Target, nuclear transport factor 2 from Oligohymenophorea: MNPAQTIAQQFLQQYYQTLMTNKMGLIQFYTDASHMTYGGQQHDGLKQINEKLESLAFQKIVYKIDDMDVQPGALENSLFIFVTGQLQMDDAETYKFSQSFQILPNGQGGLYVHNDIFRLVY

Starting design, a 68-residue minibinder: SPLSQEEFDKLQKKILKKLEKKGKKVSSKEDRKKFRKLKYNIAKAFKAYAKKYGLKISKKFLAKVLFQ

The two are predicted to dock like this:
Amino acid sequence: MNPAQTIAQQFLQQYYQTLMTNKMGLIQFYTDASHMTYGGQQHDGLKQINEKLESLAFQKIVYKIDDMDVQPGALENSLFIFVTGQLQMDDAETYKFSQSFQILPNGQGGLYVHNDIFRLVY
Amino acid sequence: SPLSQEEFDKLQKKILKKLEKKGKKVSSKEDRKKFRKLKYNIAKAFKAYAKKYGLKISKKFLAKVLFQ
Repeated sequence: MNPAQTIAQQFLQQYYQTLMTNKMGLIQFYTDASHMTYGGQQHDGLKQINEKLESLAFQKIVYKIDDMDVQPGALENSLFIFVTGQLQMDDAETYKFSQSFQILPNGQGGLYVHNDIFRLVY
Repeated sequence: SPLSQEEFDKLQKKILKKLEKKGKKVSSKEDRKKFRKLKYNIAKAFKAYAKKYGLKISKKFLAKVLFQ
């Protein structure tokens, strides 16, 4: 496994584990420079992203990653990550989803989500 | 008497429209919390009604109420 795939796999594991156990903790992956497109709706910056996360009404969610693709981005030390998988909310039916991320250096030795595009497929 | 499948489908669409309109008006943190709980309770009520009367609930409806 190449270094980019290893970094992406660790990021996805942390991201979805946080989503499943502490949804509002996801805000830690974002900054005021982040853009989230969620089901075709645009949320920019921490305030709007936090408000979107607050709006999600499920109480339990389970994620399963089916496939992951990783590319180096145009910016140094940046990554594009594409995910397909399945999720289930509150014992409802299973949904297919796709999600794309661009991950950038945060200037402090870490990474943050600069771009996030999520869609349920149904 | 219980709703028919057609009437239940129409009710689901009507409720989605009302939720979309209400969601655009929600601004305070307190109102966001109340609206989130309302959506959860609506999803729960529709699932219970569908189960009780052997009706099919739309996958799109549950996704939009709980996850959008």

The site runs from a target helix bearing Glu51, Glu54 and Ser55, through the Leu56–Gln59 loop, to a hydrophobic patch formed by Tyr38, Phe58, Met89, Phe118 and Leu120. It also takes in the target's acidic Asp90–Thr94 loop, Tyr95 and Tyr122. The binder's second helix meets the target helix and the adjoining loop, while its third helix covers the patch, Tyr95 and Tyr122.

All structures and binding outcomes here are predictions, with no experimental measurements behind them. Each step swaps binder residues in the current lead and is judged against that lead.

## Step 1: L66V

L66V, in the third helix, is predicted to be very damaging. Like leucine, valine touches target Ala57 and Met89 and forms main-chain hydrogen bonds with Ala57 and Phe58, so the contacts do not explain the loss. A shorter, beta-branched side chain may fill the space less well and suit the helix poorly.

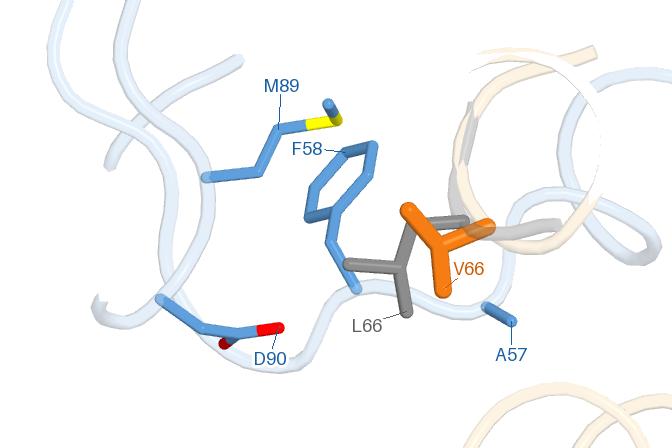
L66V, with the old side chain in gray, the new one in orange, and target Ala57, Phe58, Met89 and Asp90 in blue. Each close-up shows one of several predicted models, with close polar atoms joined by dashes; only those that persist from model to model count as bonds in the text.

## Step 2: R36F+K39H

R36F+K39H, in the second helix, ranks far worse. Binder Arg36 and Lys39 donate hydrogen bonds to the backbone of target Glu54 and Ser55, respectively. The variant cannot be placed reliably, so its contacts are unknown. Long, flexible donors probably suit this helix end better than rings do, though neither swap can be blamed alone.

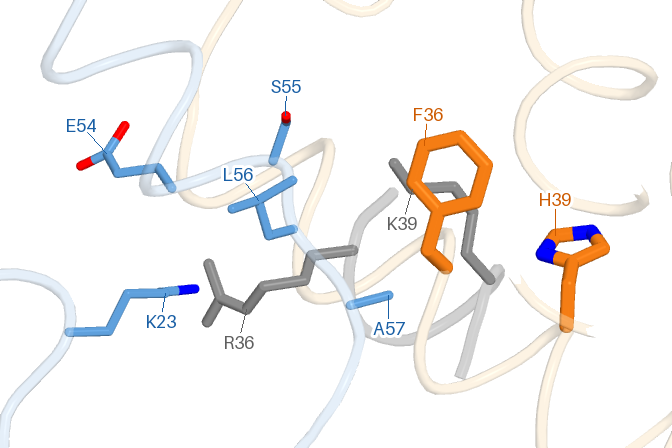
R36F+K39H laid onto the earlier design's pose, beside target Lys23 and Glu54 through Ala57.

## Step 3: A63V

Predicted binding is reduced by A63V. Alanine in the third helix sits against target Tyr95 and Tyr122, and valine also reaches Leu120. However, the binder backbone at positions 59 and 63 loses its hydrogen bonds to target Tyr95, and binder Lys59 loses its bond to the target's Thr94 backbone. The extra bulk may prevent a close approach.

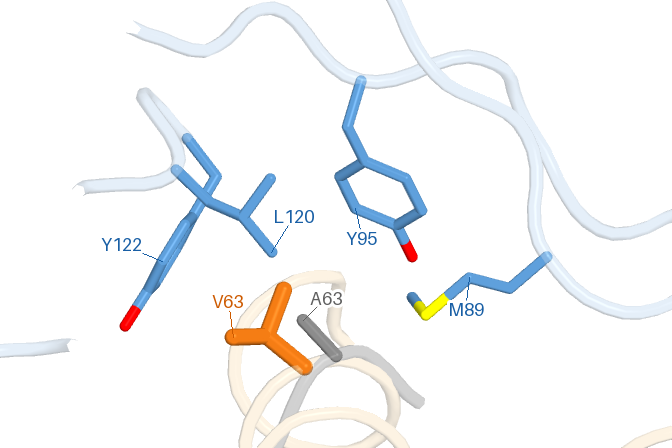
A63V among target Met89, Tyr95, Leu120 and Tyr122.

## Step 4: K47M

K47M, in the second helix, brings a large predicted gain and becomes the current lead. Lysine's hydrogen bond to the backbone of target Asp90 gives way to methionine lying against Asp91 and Ala92. Binder Leu62 now also meets Ala92, while binder Phe67 loses contact with target Ile61. Although this loop is acidic, a nonpolar fit around its alanine seems to be worth more than a positive charge.

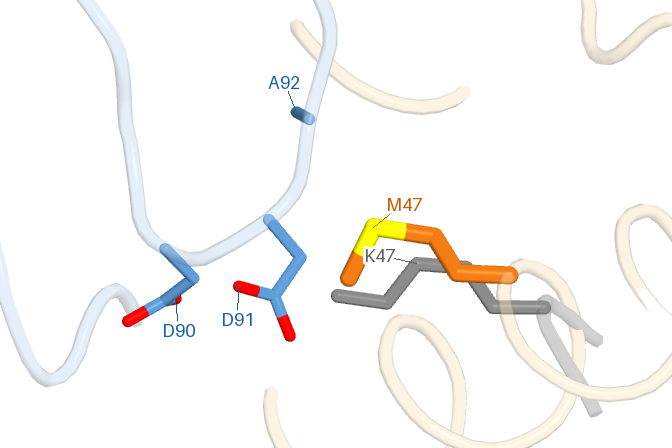
K47M beside target Asp90, Asp91 and Ala92.

## Step 5: Y40H+L66R

With Y40H+L66R, predicted binding is greatly reduced. In the current lead, Tyr40 rests on target Gln59, and Leu66 on target Ala57, Phe58 and Met89. Neither replacement holds a consistent contact, the binder shifts, and its Met47 comes away from target Asp91 and Ala92. Placing a charge at the hydrophobic patch is a plausible cause, but the smaller ring at position 40 may contribute.

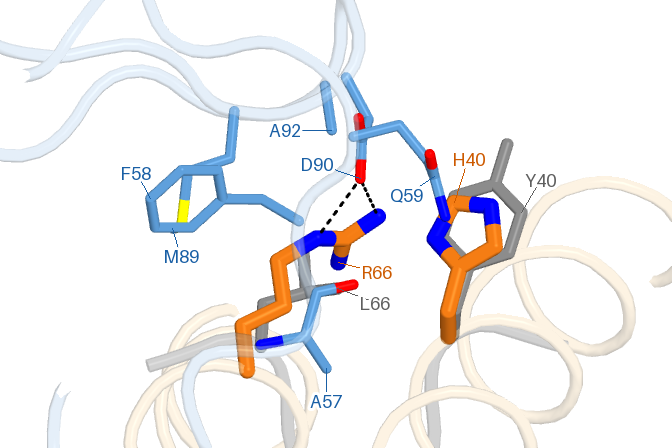
Y40H+L66R with target Ala57, Phe58, Gln59, Met89, Asp90 and Ala92.

## Step 6: R36Y+K60Y

R36Y+K60Y is less likely to bind, by the model. Position 60 stays against target Tyr122. Binder Tyr36 touches target Glu54 and Ser55 but lacks arginine's hydrogen bond to the Glu54 backbone. Nearby, binder Arg32 loses its salt bridge to target Glu51, and binder Lys39 its bond to the Ser55 backbone. Disruption of this polar network may explain the result, although the swaps are not tested separately.

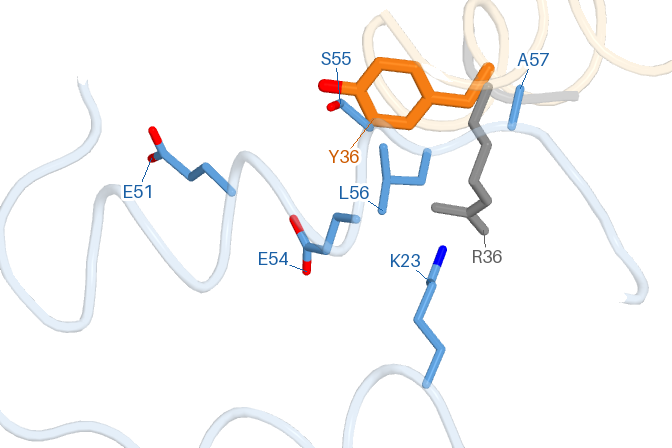
R36Y near target Lys23, Glu51, Glu54 and Ser55.

## Step 7: M47Y+L62K

M47Y+L62K gives a large predicted loss. Binder Met47 and Leu62 both cover target Ala92, with methionine also touching Asp91. The variant has no dependable placement from which to read new contacts. A rigid ring and a charged side chain, introduced together, may spoil this small nonpolar cluster.

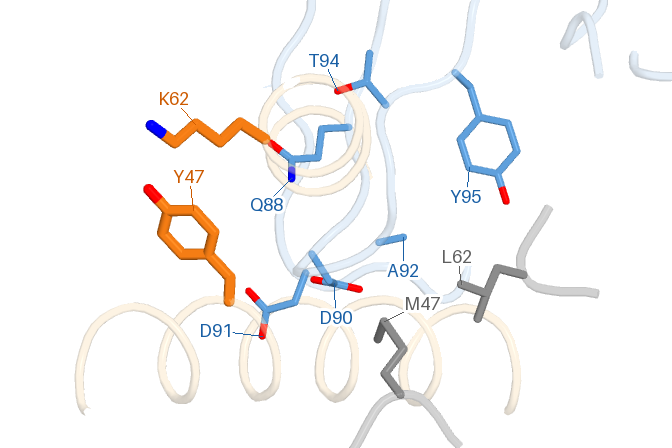
M47Y+L62K laid onto the earlier design's pose, near target Asp90, Asp91, Ala92 and Tyr95.

## Step 8: Y40V

Y40V, in the second helix, ranks far worse. Valine keeps tyrosine's contact with target Gln59 and adds Ala57, while binder Lys44 gains a hydrogen bond to Gln59. These contacts do not account for the outcome. The ring may offer broader coverage of the loop, or valine may weaken the helix.

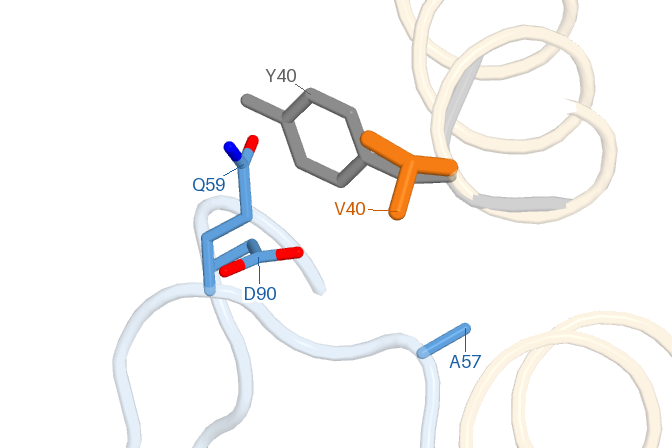
Y40V beside target Ala57, Gln59 and Asp90.

## Step 9: D9N+F67M

D9N+F67M is predicted to be advantageous, and both swaps join K47M in the current lead. Position 9, in the first helix, has no lasting target contact before or after. Binder Met67 keeps phenylalanine's contacts with target Tyr38, Phe58, Met89, Phe118 and Leu120 but drops Leu56, and binder Leu66 loses its main-chain bond to Phe58. Flexible methionine may fit the patch more comfortably, but an effect of D9N cannot be excluded.

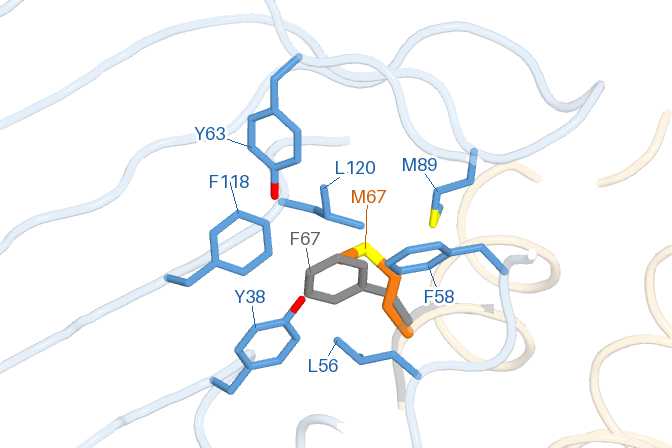
F67M among target Tyr38, Leu56, Phe58, Met89, Phe118 and Leu120.

## Step 10: Y40F

Y40F leaves predicted binding essentially unchanged and is not carried forward. Tyrosine now touches target Ala57 and Gln59, whereas phenylalanine keeps only Gln59. Taken with Y40V, this suggests that the ring matters and its hydroxyl is dispensable.

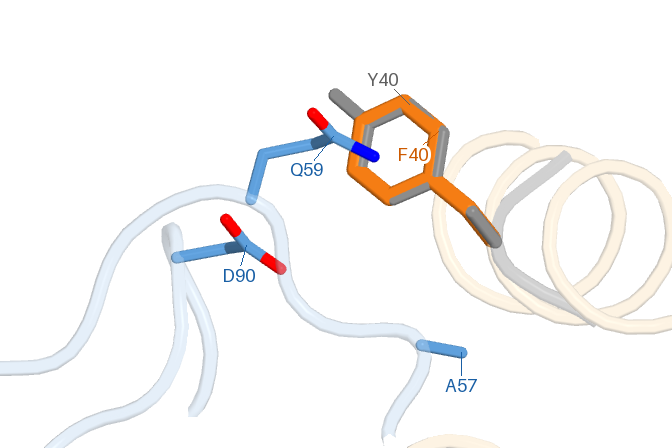
Y40F beside target Ala57, Gln59 and Asp90.

## Step 11: V65Y

V65Y, in the third helix, is far less likely to bind, by the model. Both side chains only graze target Ala57, but the backbone of binder Met67 loses its hydrogen bond to target Lys52. Direct contacts explain little here; the larger residue may disturb how the end of the helix sits.

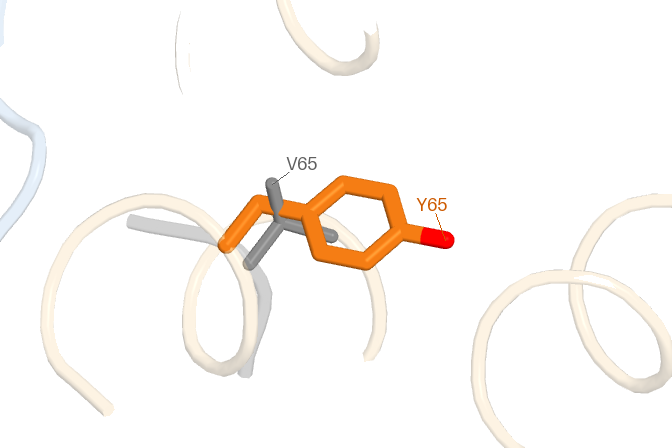
V65Y, with no target residue near enough to be drawn.

## Step 12: Y40F+K60R

Y40F+K60R is predicted to be tolerated, with no gain, so the current lead stands. Binder Phe40 stays on target Gln59 and trades Ala57 for Asp90, while binder Arg60 meets target Tyr122 as lysine does. Each swap preserves the character of its side chain, which probably explains the level ranking.

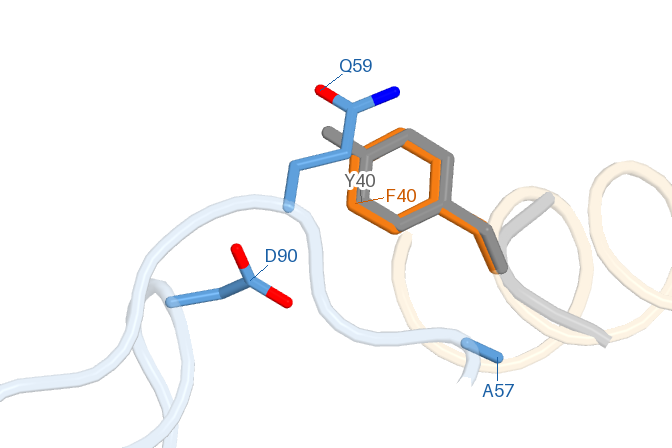
Y40F with target Ala57, Gln59 and Asp90.

## Step 13: K59L+L62F

A large predicted loss follows K59L+L62F, both in the third helix. Binder Leu59 retains lysine's contacts with target Glu93, Tyr95 and Tyr122. Binder Phe62 keeps target Ala92 and adds Tyr95, but binder Leu66 loses touch with target Phe58. Either crowding by the new ring or removal of a positive charge near Glu93 could be responsible.

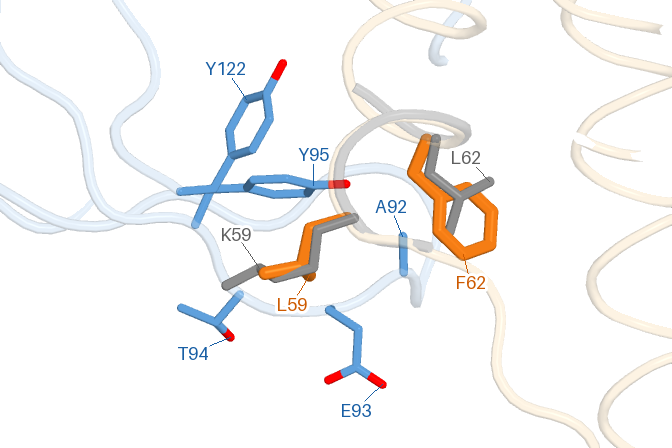
K59L+L62F with target Ala92, Glu93, Thr94, Tyr95 and Tyr122.

## Step 14: K60R

K60R alone ranks about the same and is not kept. Lysine and arginine both lie against target Tyr122, presumably because either long, positively charged side chain suits an aromatic ring.

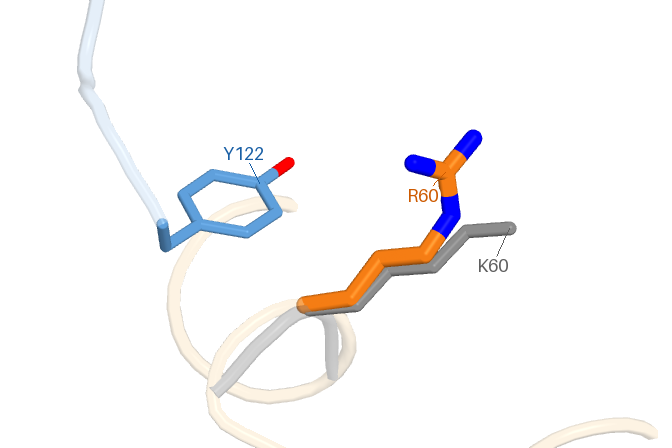
K60R beside target Tyr122.

## Step 15: L66R

L66R alone is predicted to be severely damaging. Arginine keeps leucine's contacts with target Ala57 and Met89 and forms a salt bridge with Asp90, but no longer touches Phe58. Binder Tyr40 gains contact with Asp90, and binder Lys59 leaves target Tyr122. The salt bridge apparently cannot make up for losing leucine's fit at the hydrophobic patch.

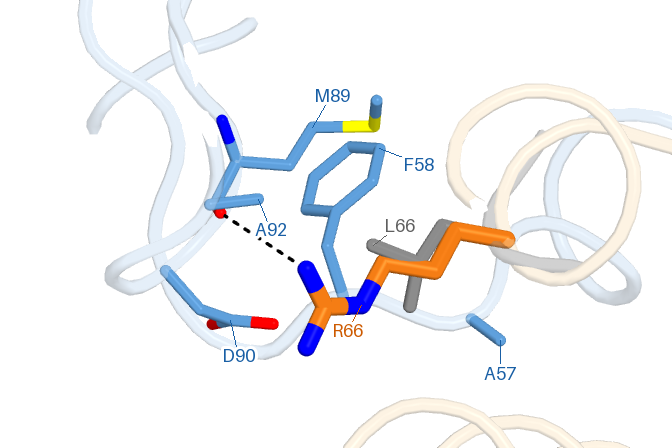
L66R with target Ala57, Phe58, Met89, Asp90 and Ala92.

## Step 16: K37N+K60R

Predicted binding is about unchanged with K37N+K60R, and neither swap is kept. Position 37, in the second helix, makes no persistent target contact as lysine or asparagine, and position 60 again stays on target Tyr122. Since K60R alone is neutral, binder Lys37 seems to contribute little.

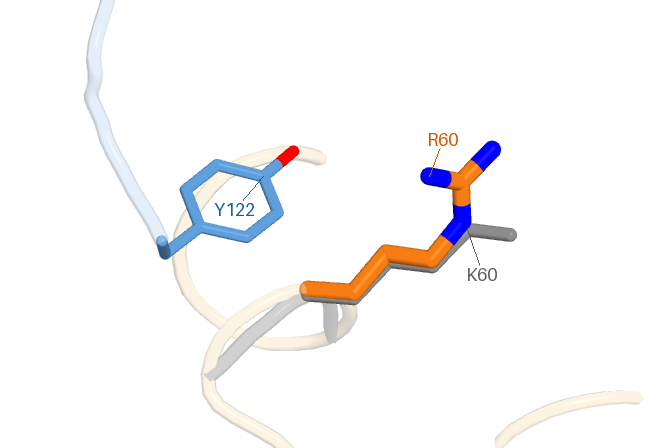
K60R next to target Tyr122.

## What the predictions favor

The best design carries D9N+K47M+F67M. It ranks far better than the start, and its interface is predicted with confidence.

Final design: SPLSQEEFNKLQKKILKKLEKKGKKVSSKEDRKKFRKLKYNIAKAFMAYAKKYGLKISKKFLAKVLMQ

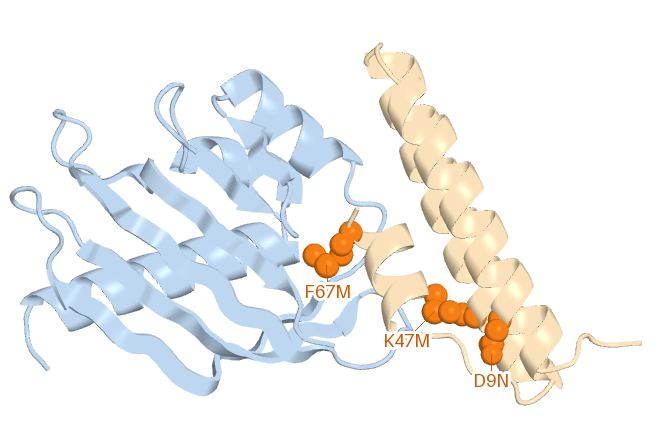
The final complex, with the target in pale blue, the binder in pale orange and the side chains changed by D9N+K47M+F67M as orange spheres.

The predictions favor closely fitting nonpolar side chains at the center of the interface. Binder Leu66 covers target Ala57, Phe58 and Met89, and neither valine nor arginine replaces it. Position 67 occupies the hydrophobic patch, with methionine favored over phenylalanine, at least alongside D9N. Binder Met47, the clearest single gain, joins Leu62 over target Ala92. Against target Tyr95 and Tyr122, position 63 does better as alanine than as valine.

Around this center, the model favors tyrosine or phenylalanine at binder position 40, over target Gln59, and accepts lysine or arginine at position 60. It also appears to favor long, basic side chains at binder positions 32, 36 and 39, which reach the glutamates and backbone of the target helix, though that evidence comes only from paired swaps.

The changes to avoid, by these predictions, are valine at binder positions 40, 63 or 66, arginine at 66 and tyrosine at 65, along with paired swaps that put a ring at 36, 47 or 62. An added contact or salt bridge is not enough to improve predicted binding when the side chain fits its surroundings poorly.